# Shaping a minibinder for a phospholipase C/D domain protein

The target is a phospholipase C/D domain-containing protein from Peptoniphilaceae.

Target sequence: MIRHYKDESIKYISKEIVLLIHLFRYSKLEDLTKIQNNYFSRKIGIISHYLCDYTCYPHAYRKTYMGNMREHMLYESELNRYSATHEFEKLEFEMLKVSNDSNLTSIVEEYIEKIVSEYMYSEPSFSNDLNFGFLLAYKITSFIIEAIHSYNEEMSYQFI

Starting binder sequence: MPKVTISKNDGDGYVATIEDDDVVITVTKSKDGIKLIGKKKGDDKPGELDLDSDFEDFIEDDEDRLEMFKELVEILKNASKEDKQAIVDLLLN

Predicted complex (target, then binder):
Amino acid sequence: MIRHYKDESIKYISKEIVLLIHLFRYSKLEDLTKIQNNYFSRKIGIISHYLCDYTCYPHAYRKTYMGNMREHMLYESELNRYSATHEFEKLEFEMLKVSNDSNLTSIVEEYIEKIVSEYMYSEPSFSNDLNFGFLLAYKITSFIIEAIHSYNEEMSYQFI
Amino acid sequence: MPKVTISKNDGDGYVATIEDDDVVITVTKSKDGIKLIGKKKGDDKPGELDLDSDFEDFIEDDEDRLEMFKELVEILKNASKEDKQAIVDLLLN
């Protein structure tokens, strides 16, 4: 069983993020068909799941396949229980700016690395896992939406 | 105007090919998931991205897999030539 470790999956998830932008960048997100909306929502959910794992203590610091599986499962169970009453704290971090750069995958990858590095400088805690997980998922989701809207705005403002 | 072909393989498999002037994008569905394959015309080596993780966590039956395959094919055939080229570049790297 392979878990979603940053070093193994970050290139994959960065490609998924950029692919999603390219699939939708000339679509109006408020006017998506049911088919398009189902696909987009599903992919956002999957991407967010990977990103939250990057700021989850067992995933960020340790390998779980070689004798730490039980401890990892207990941690996640406790984290899930903690999350029911957690009051999220807004963390400040720079937004990733929209770019038509051919190296967009690398730019996304580096941005994710920066946030995860900030998480790893913090003291491990359930609160930090949740706050940084929300931060990372929110920033990437916002970037995807802004990238799509940016390209649509260019096409929408052409005069006759 | 891309050339689009869809064929049914043995079992529950499907293959869709979306071909523009410079690139070919292939989407395959099998019992194991959905795969996106891209190549530039004239080059022998394709690139690919395996979408299996979408199915382990979110999709539990083959009807949903087939619907996702159809969704992806529809989105790709309506994508611009520029977007198809960018997608192939993404898959090759």

All structures and binding effects here are computed by a model, not measured.

## The binder's loop and helices

The first mutant combines D57N and D83M, and its predicted binding holds at about the starting level. In the binder's loop, Asp57 only grazes the target's His4, and asparagine finds no steady partner. In the second helix, Asp83 forms a salt bridge with the target's Arg25 and rests against Tyr26. Methionine gives up that charge pairing and lies against the target's His22 and Tyr26 rings.

Nonpolar contact may make up for the lost salt bridge, though the effects of the two changes can't be separated. The starting design remains the current lead.

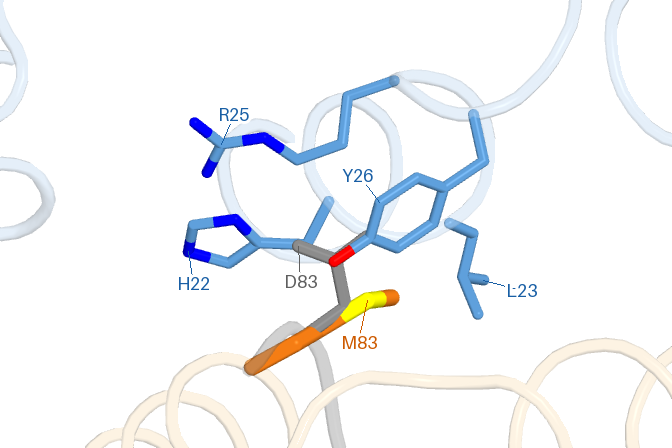
D83M beside the target's His22, Leu23, Arg25 and Tyr26, with the old side chain in gray, the new one in orange and target residues in blue. Throughout, dashed lines are the polar contacts of just the one model drawn; the discussion ignores those that don't recur across predictions.

Next comes S53P with K81P: a predicted improvement on the current lead. The binder's Ser53 hardly reaches the target's Tyr12, whereas proline settles against it, and the binder's Asp50 gains a backbone hydrogen bond to the same tyrosine. Position 81, in the second helix, has no steady target contact as either lysine or proline.

Proline's ring pairs well with aromatic side chains and restricts the backbone, so it may hold the loop in a useful shape. Position 81 could still contribute indirectly. Both changes are carried forward.

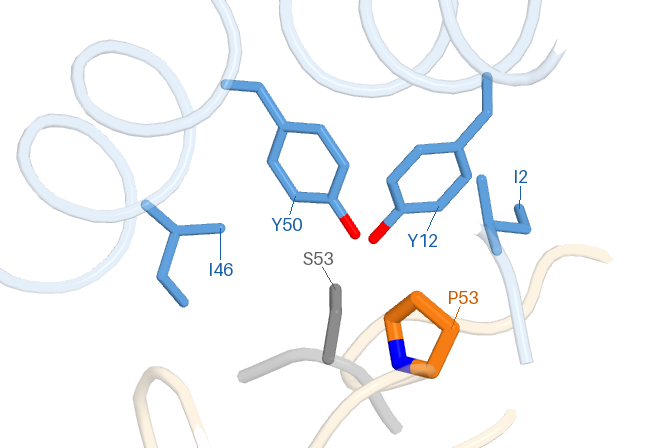
S53P with the target's Ile2, Tyr12, Ile46 and Tyr50.

Against the current lead, the L72I mutant loses on predicted affinity. Leu72, in the binder's first helix, touches both Leu23 and Tyr39 on the target, while isoleucine keeps only Tyr39. The two side chains are the same size, but isoleucine branches closer to the backbone, which probably leaves it the wrong shape to span this hydrophobic patch. Leucine stays.

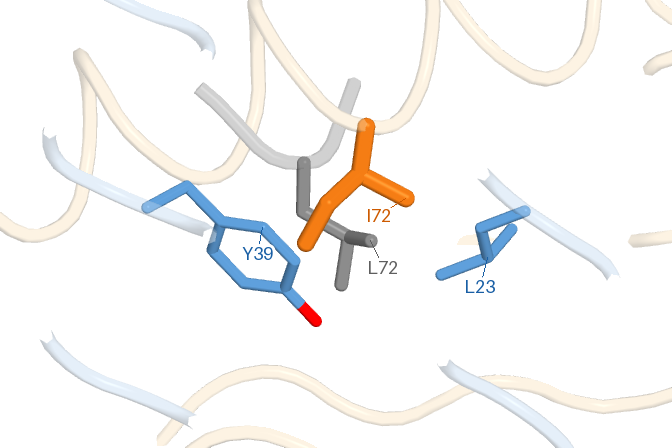
L72I with the target's Leu23 and Tyr39.

By the model's reckoning, F58Y is about as good a binder as the current lead. Phe58, in the binder's loop, sits against the target's Ile46 and His49. Tyrosine keeps only Ile46, and the binder's Met68 loses touch with the target's Arg42. An aromatic ring on that isoleucine may be most of what this position needs. The added hydroxyl brings no evident gain and is not kept.

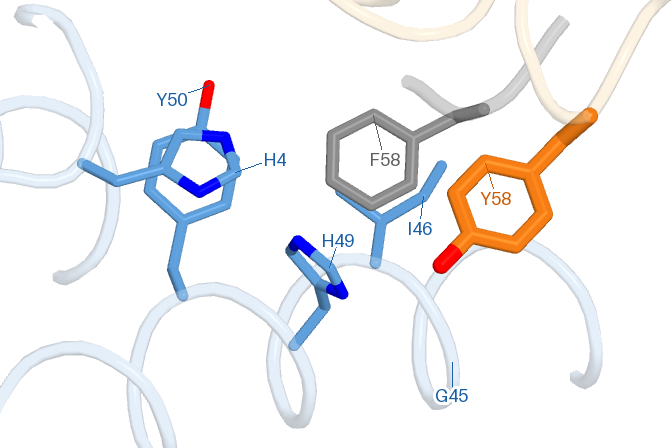
F58Y among the target's His4, Gly45, Ile46, His49 and Tyr50.

The short version for P53S with D57K: worse predicted binding. Back as serine, binder position 53 loses its hold on the target's Tyr12, and lysine at 57 drops the aspartate's faint contact with the target's His4. The first helix also gives ground, as Met68 parts from the target's Arg42 and Leu72 from the target's Leu23.

The binder's Pro81 is still present, so the result fits the idea that Pro53 is useful. However, the charge reversal at 57 could also be responsible. Neither change is kept.

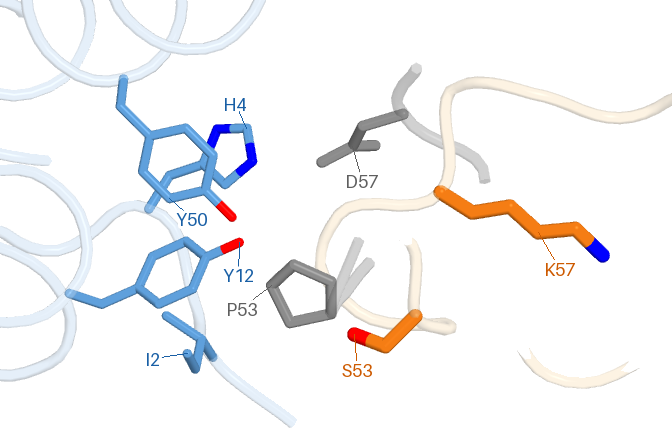
P53S and D57K with the target's Ile2, His4, Tyr12 and Tyr50.

## Along the target from Leu19 to Tyr26

With I87F, predicted binding worsens sharply. Ile87, in the binder's second helix, nestles against the target's Leu19, His22 and Leu23, and phenylalanine keeps only the leucines. The disturbance spreads further. The binder's Leu36 loses the target's Leu19, its Leu49 trades the target's Tyr12 for Leu19, and its Asp50 loses the backbone hydrogen bond to Tyr12. The ring is probably too bulky to fit without rearranging its neighbors, and isoleucine stays.

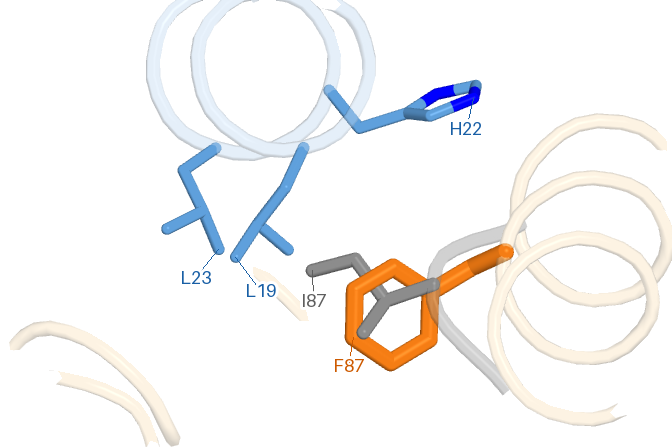
I87F with the target's Leu19, His22 and Leu23.

On to D83E: essentially no predicted change from the current lead. The binder's Asp83 lies against the target's Arg25 and forms a salt bridge with it. The longer glutamate instead leans on the target's Tyr26 and hydrogen bonds to its backbone, while the binder's Glu56 picks up the target's Met1. This looks like an even trade of polar interactions, and the lead is unchanged.

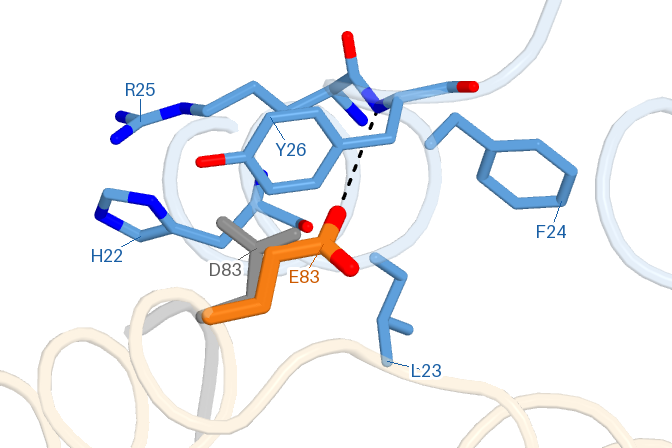
D83E with the target's His22, Leu23, Phe24, Arg25 and Tyr26.

Set against the current lead, L76M loses on computed affinity. Either side chain at this position in the first helix touches the target's Leu23, but with methionine present, the binder's Leu72 no longer does. The flexible, unbranched methionine may support this cluster of leucines less well. The change is dropped.

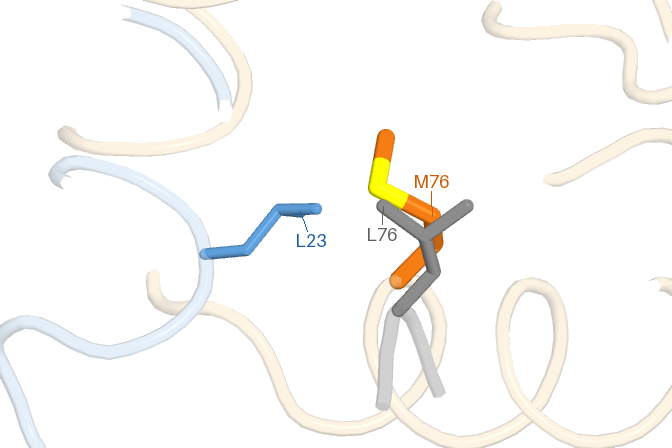
L76M beside the target's Leu23.

The model rates I87V about level with the current lead. Valine still reaches the target's Leu19 but not His22 or Leu23. The binder also loses the hydrogen bond from Asp50 to the target's Tyr12 and the contact from Leu72 to the target's Leu23, while its Glu74 gains the target's Ile35. Position 87 seems to tolerate a smaller side chain much better than a larger one. With nothing gained overall, the lead keeps isoleucine.

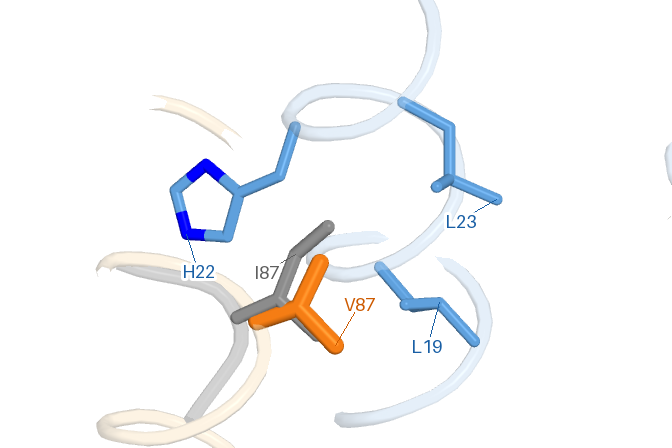
I87V with the target's Leu19, His22 and Leu23.

## The strand facing the target's Tyr12 and Lys15

In brief, L49F is predicted to weaken binding. Leu49, on the binder's fifth strand, rests against the target's Tyr12 and Lys15. Phenylalanine keeps both and extends to Glu16 and Leu19, and the binder's Phe55 gains the target's Met1.

Across the interface, though, the binder's Met68 loses the target's Arg42, and its Glu71 loses the target's Tyr39. The larger ring may gain local contact at the cost of unseating the first helix. It is not carried forward.

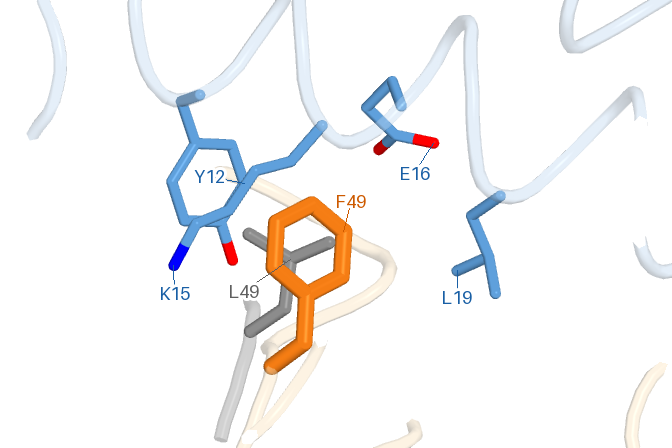
L49F with the target's Tyr12, Lys15, Glu16 and Leu19.

For L49I, at the same position, modelled binding also worsens. Isoleucine retains the target's Tyr12 and Lys15 and adds Glu16, so the contacts don't explain the decline. Since neither a larger side chain nor an isomer does as well, leucine's particular shape may matter here. It stays in the lead.

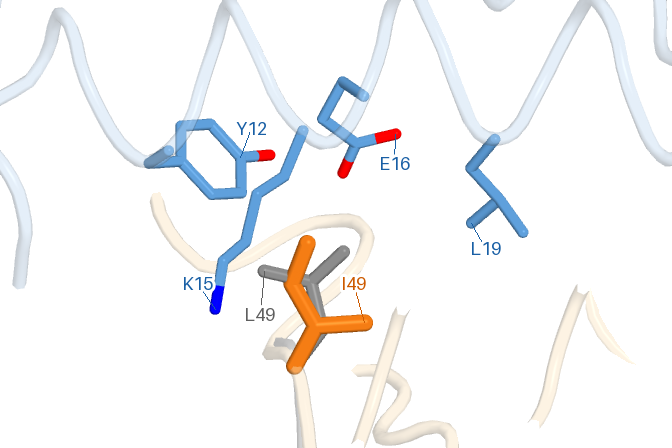
L49I with the target's Tyr12, Lys15, Glu16 and Leu19.

## Around the target's His22 and Arg25

Next is D83V: a predicted improvement on the current lead. Valine can't form the aspartate's salt bridge, but it stays against the target's Arg25 and adds Tyr26. Elsewhere, the binder's Asp54 gains the target's Arg3, and its Ile87 loses the target's His22.

Arginine's hydrocarbon stem and tyrosine's ring both offer nonpolar surface, which valine can cover without the cost of stripping water from a charged group. Glutamate only ties here, as does methionine alongside D57N, so being compact as well as nonpolar may be what counts. D83V joins the two prolines in the lead.

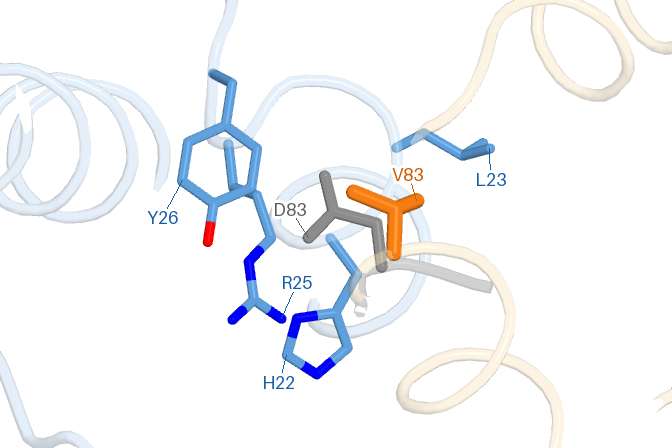
D83V with the target's His22, Leu23, Arg25 and Tyr26.

Against this new lead, L36F with A86L ties on predicted affinity. On the binder's fourth strand, Phe36 keeps the target's Leu19 and adds Leu23. In the second helix, Leu86 keeps the target's His22 and adds Asp101.

The binder's Leu49, Phe58 and Glu67 also gain the target's Glu16, Arg42 and Ile35, respectively, while its Asp54, Phe58 and Met68 lose the target's Arg3, His49 and Arg42. The extra bulk seems to redistribute contact without improving the fit, and neither change is kept.

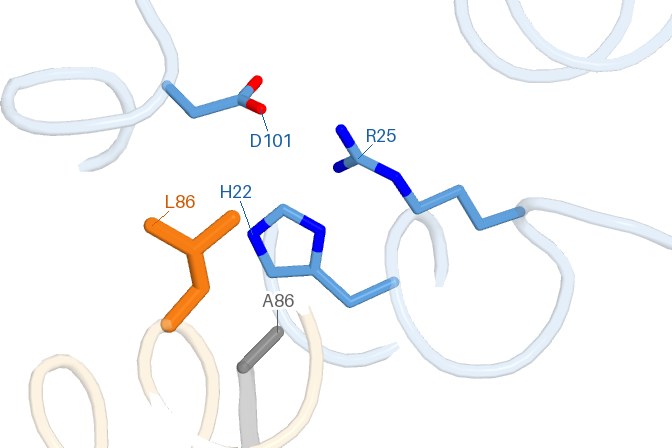
A86L with the target's His22, Arg25 and Asp101.

## The contact faces of the binder's helices

By the model's reckoning, E71Q is a far weaker binder than the current lead. Glu71, in the binder's first helix, lies against the target's Ile35 and Tyr39 and forms a salt bridge with Arg42. The model can't place the mutant on the target with confidence, so its new contacts are unknown. Because glutamine is nearly the same shape as glutamate but neutral, the lost charge pairing is the likeliest cause. Glutamate stays.

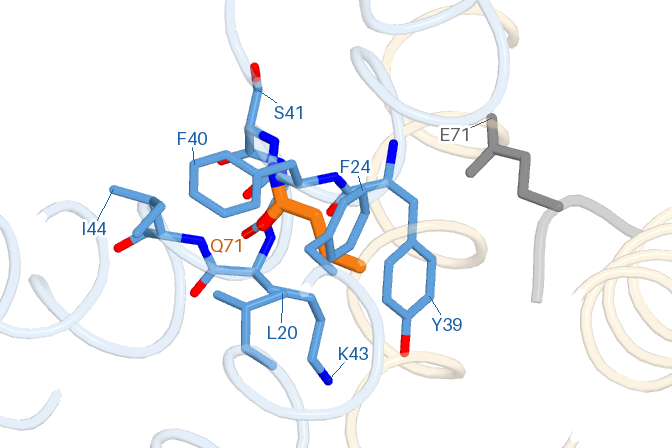
E71Q, laid onto the earlier design's pose, with the target's Leu20, Phe24 and Tyr39 through Ile44, including Arg42.

The short version for I87S: essentially no change in predicted binding. The lead's Ile87 sits against the target's Leu19 and Leu23, whereas serine only brushes these and His22. The target's Leu23 gains the binder's Val83 as a partner and loses the binder's Leu72 and Ile75. Taken with valine and phenylalanine at position 87, this suggests that avoiding crowding matters more here than filling the space. The lead is unchanged.

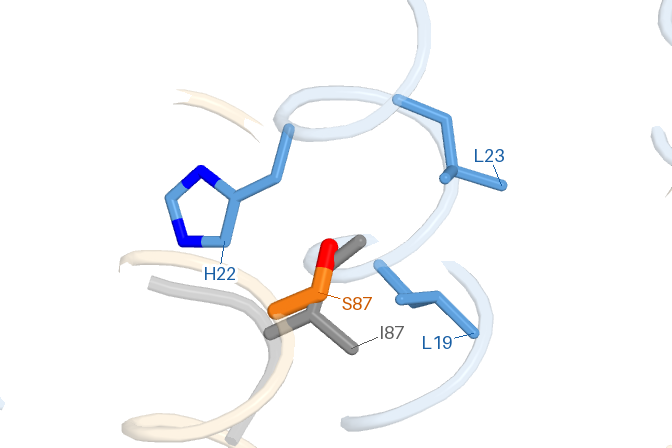
I87S with the target's Leu19, His22 and Leu23.

## The interface as a whole

The best design carries S53P, K81P and D83V. It is predicted to bind better than the starting design, and its interface is modelled with confidence.

Final binder sequence: MPKVTISKNDGDGYVATIEDDDVVITVTKSKDGIKLIGKKKGDDKPGELDLDPDFEDFIEDDEDRLEMFKELVEILKNASPEVKQAIVDLLLN

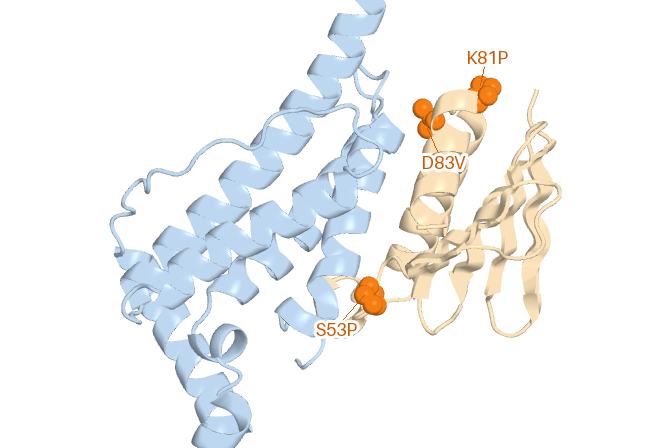
The final complex, with the target in pale blue, the binder in pale orange and the side chains that differ from the start as orange spheres.

The predictions favor a negatively charged glutamate at binder position 71, facing the target's Arg42. They also favor leucines at binder positions 72 and 76 against the target's Leu23, and at 49 against its Tyr12 and Lys15. The binder's Met68, Ile75 and Leu90 extend this hydrophobic face, though no mutant tests them.

At binder position 83, the predictions prefer a compact nonpolar side chain against the target's Arg25 and Tyr26. They also favor proline at 53 against the target's Tyr12, with the caveat that it is never changed alone. Position 58 accepts phenylalanine or tyrosine, and 87 accepts isoleucine, valine or serine.

The changes they most disfavor are neutralizing position 71 and placing a bulky ring at 87. Replacing the leucines at 49, 72 or 76 is also predicted to weaken binding, even though every replacement tried is hydrophobic too.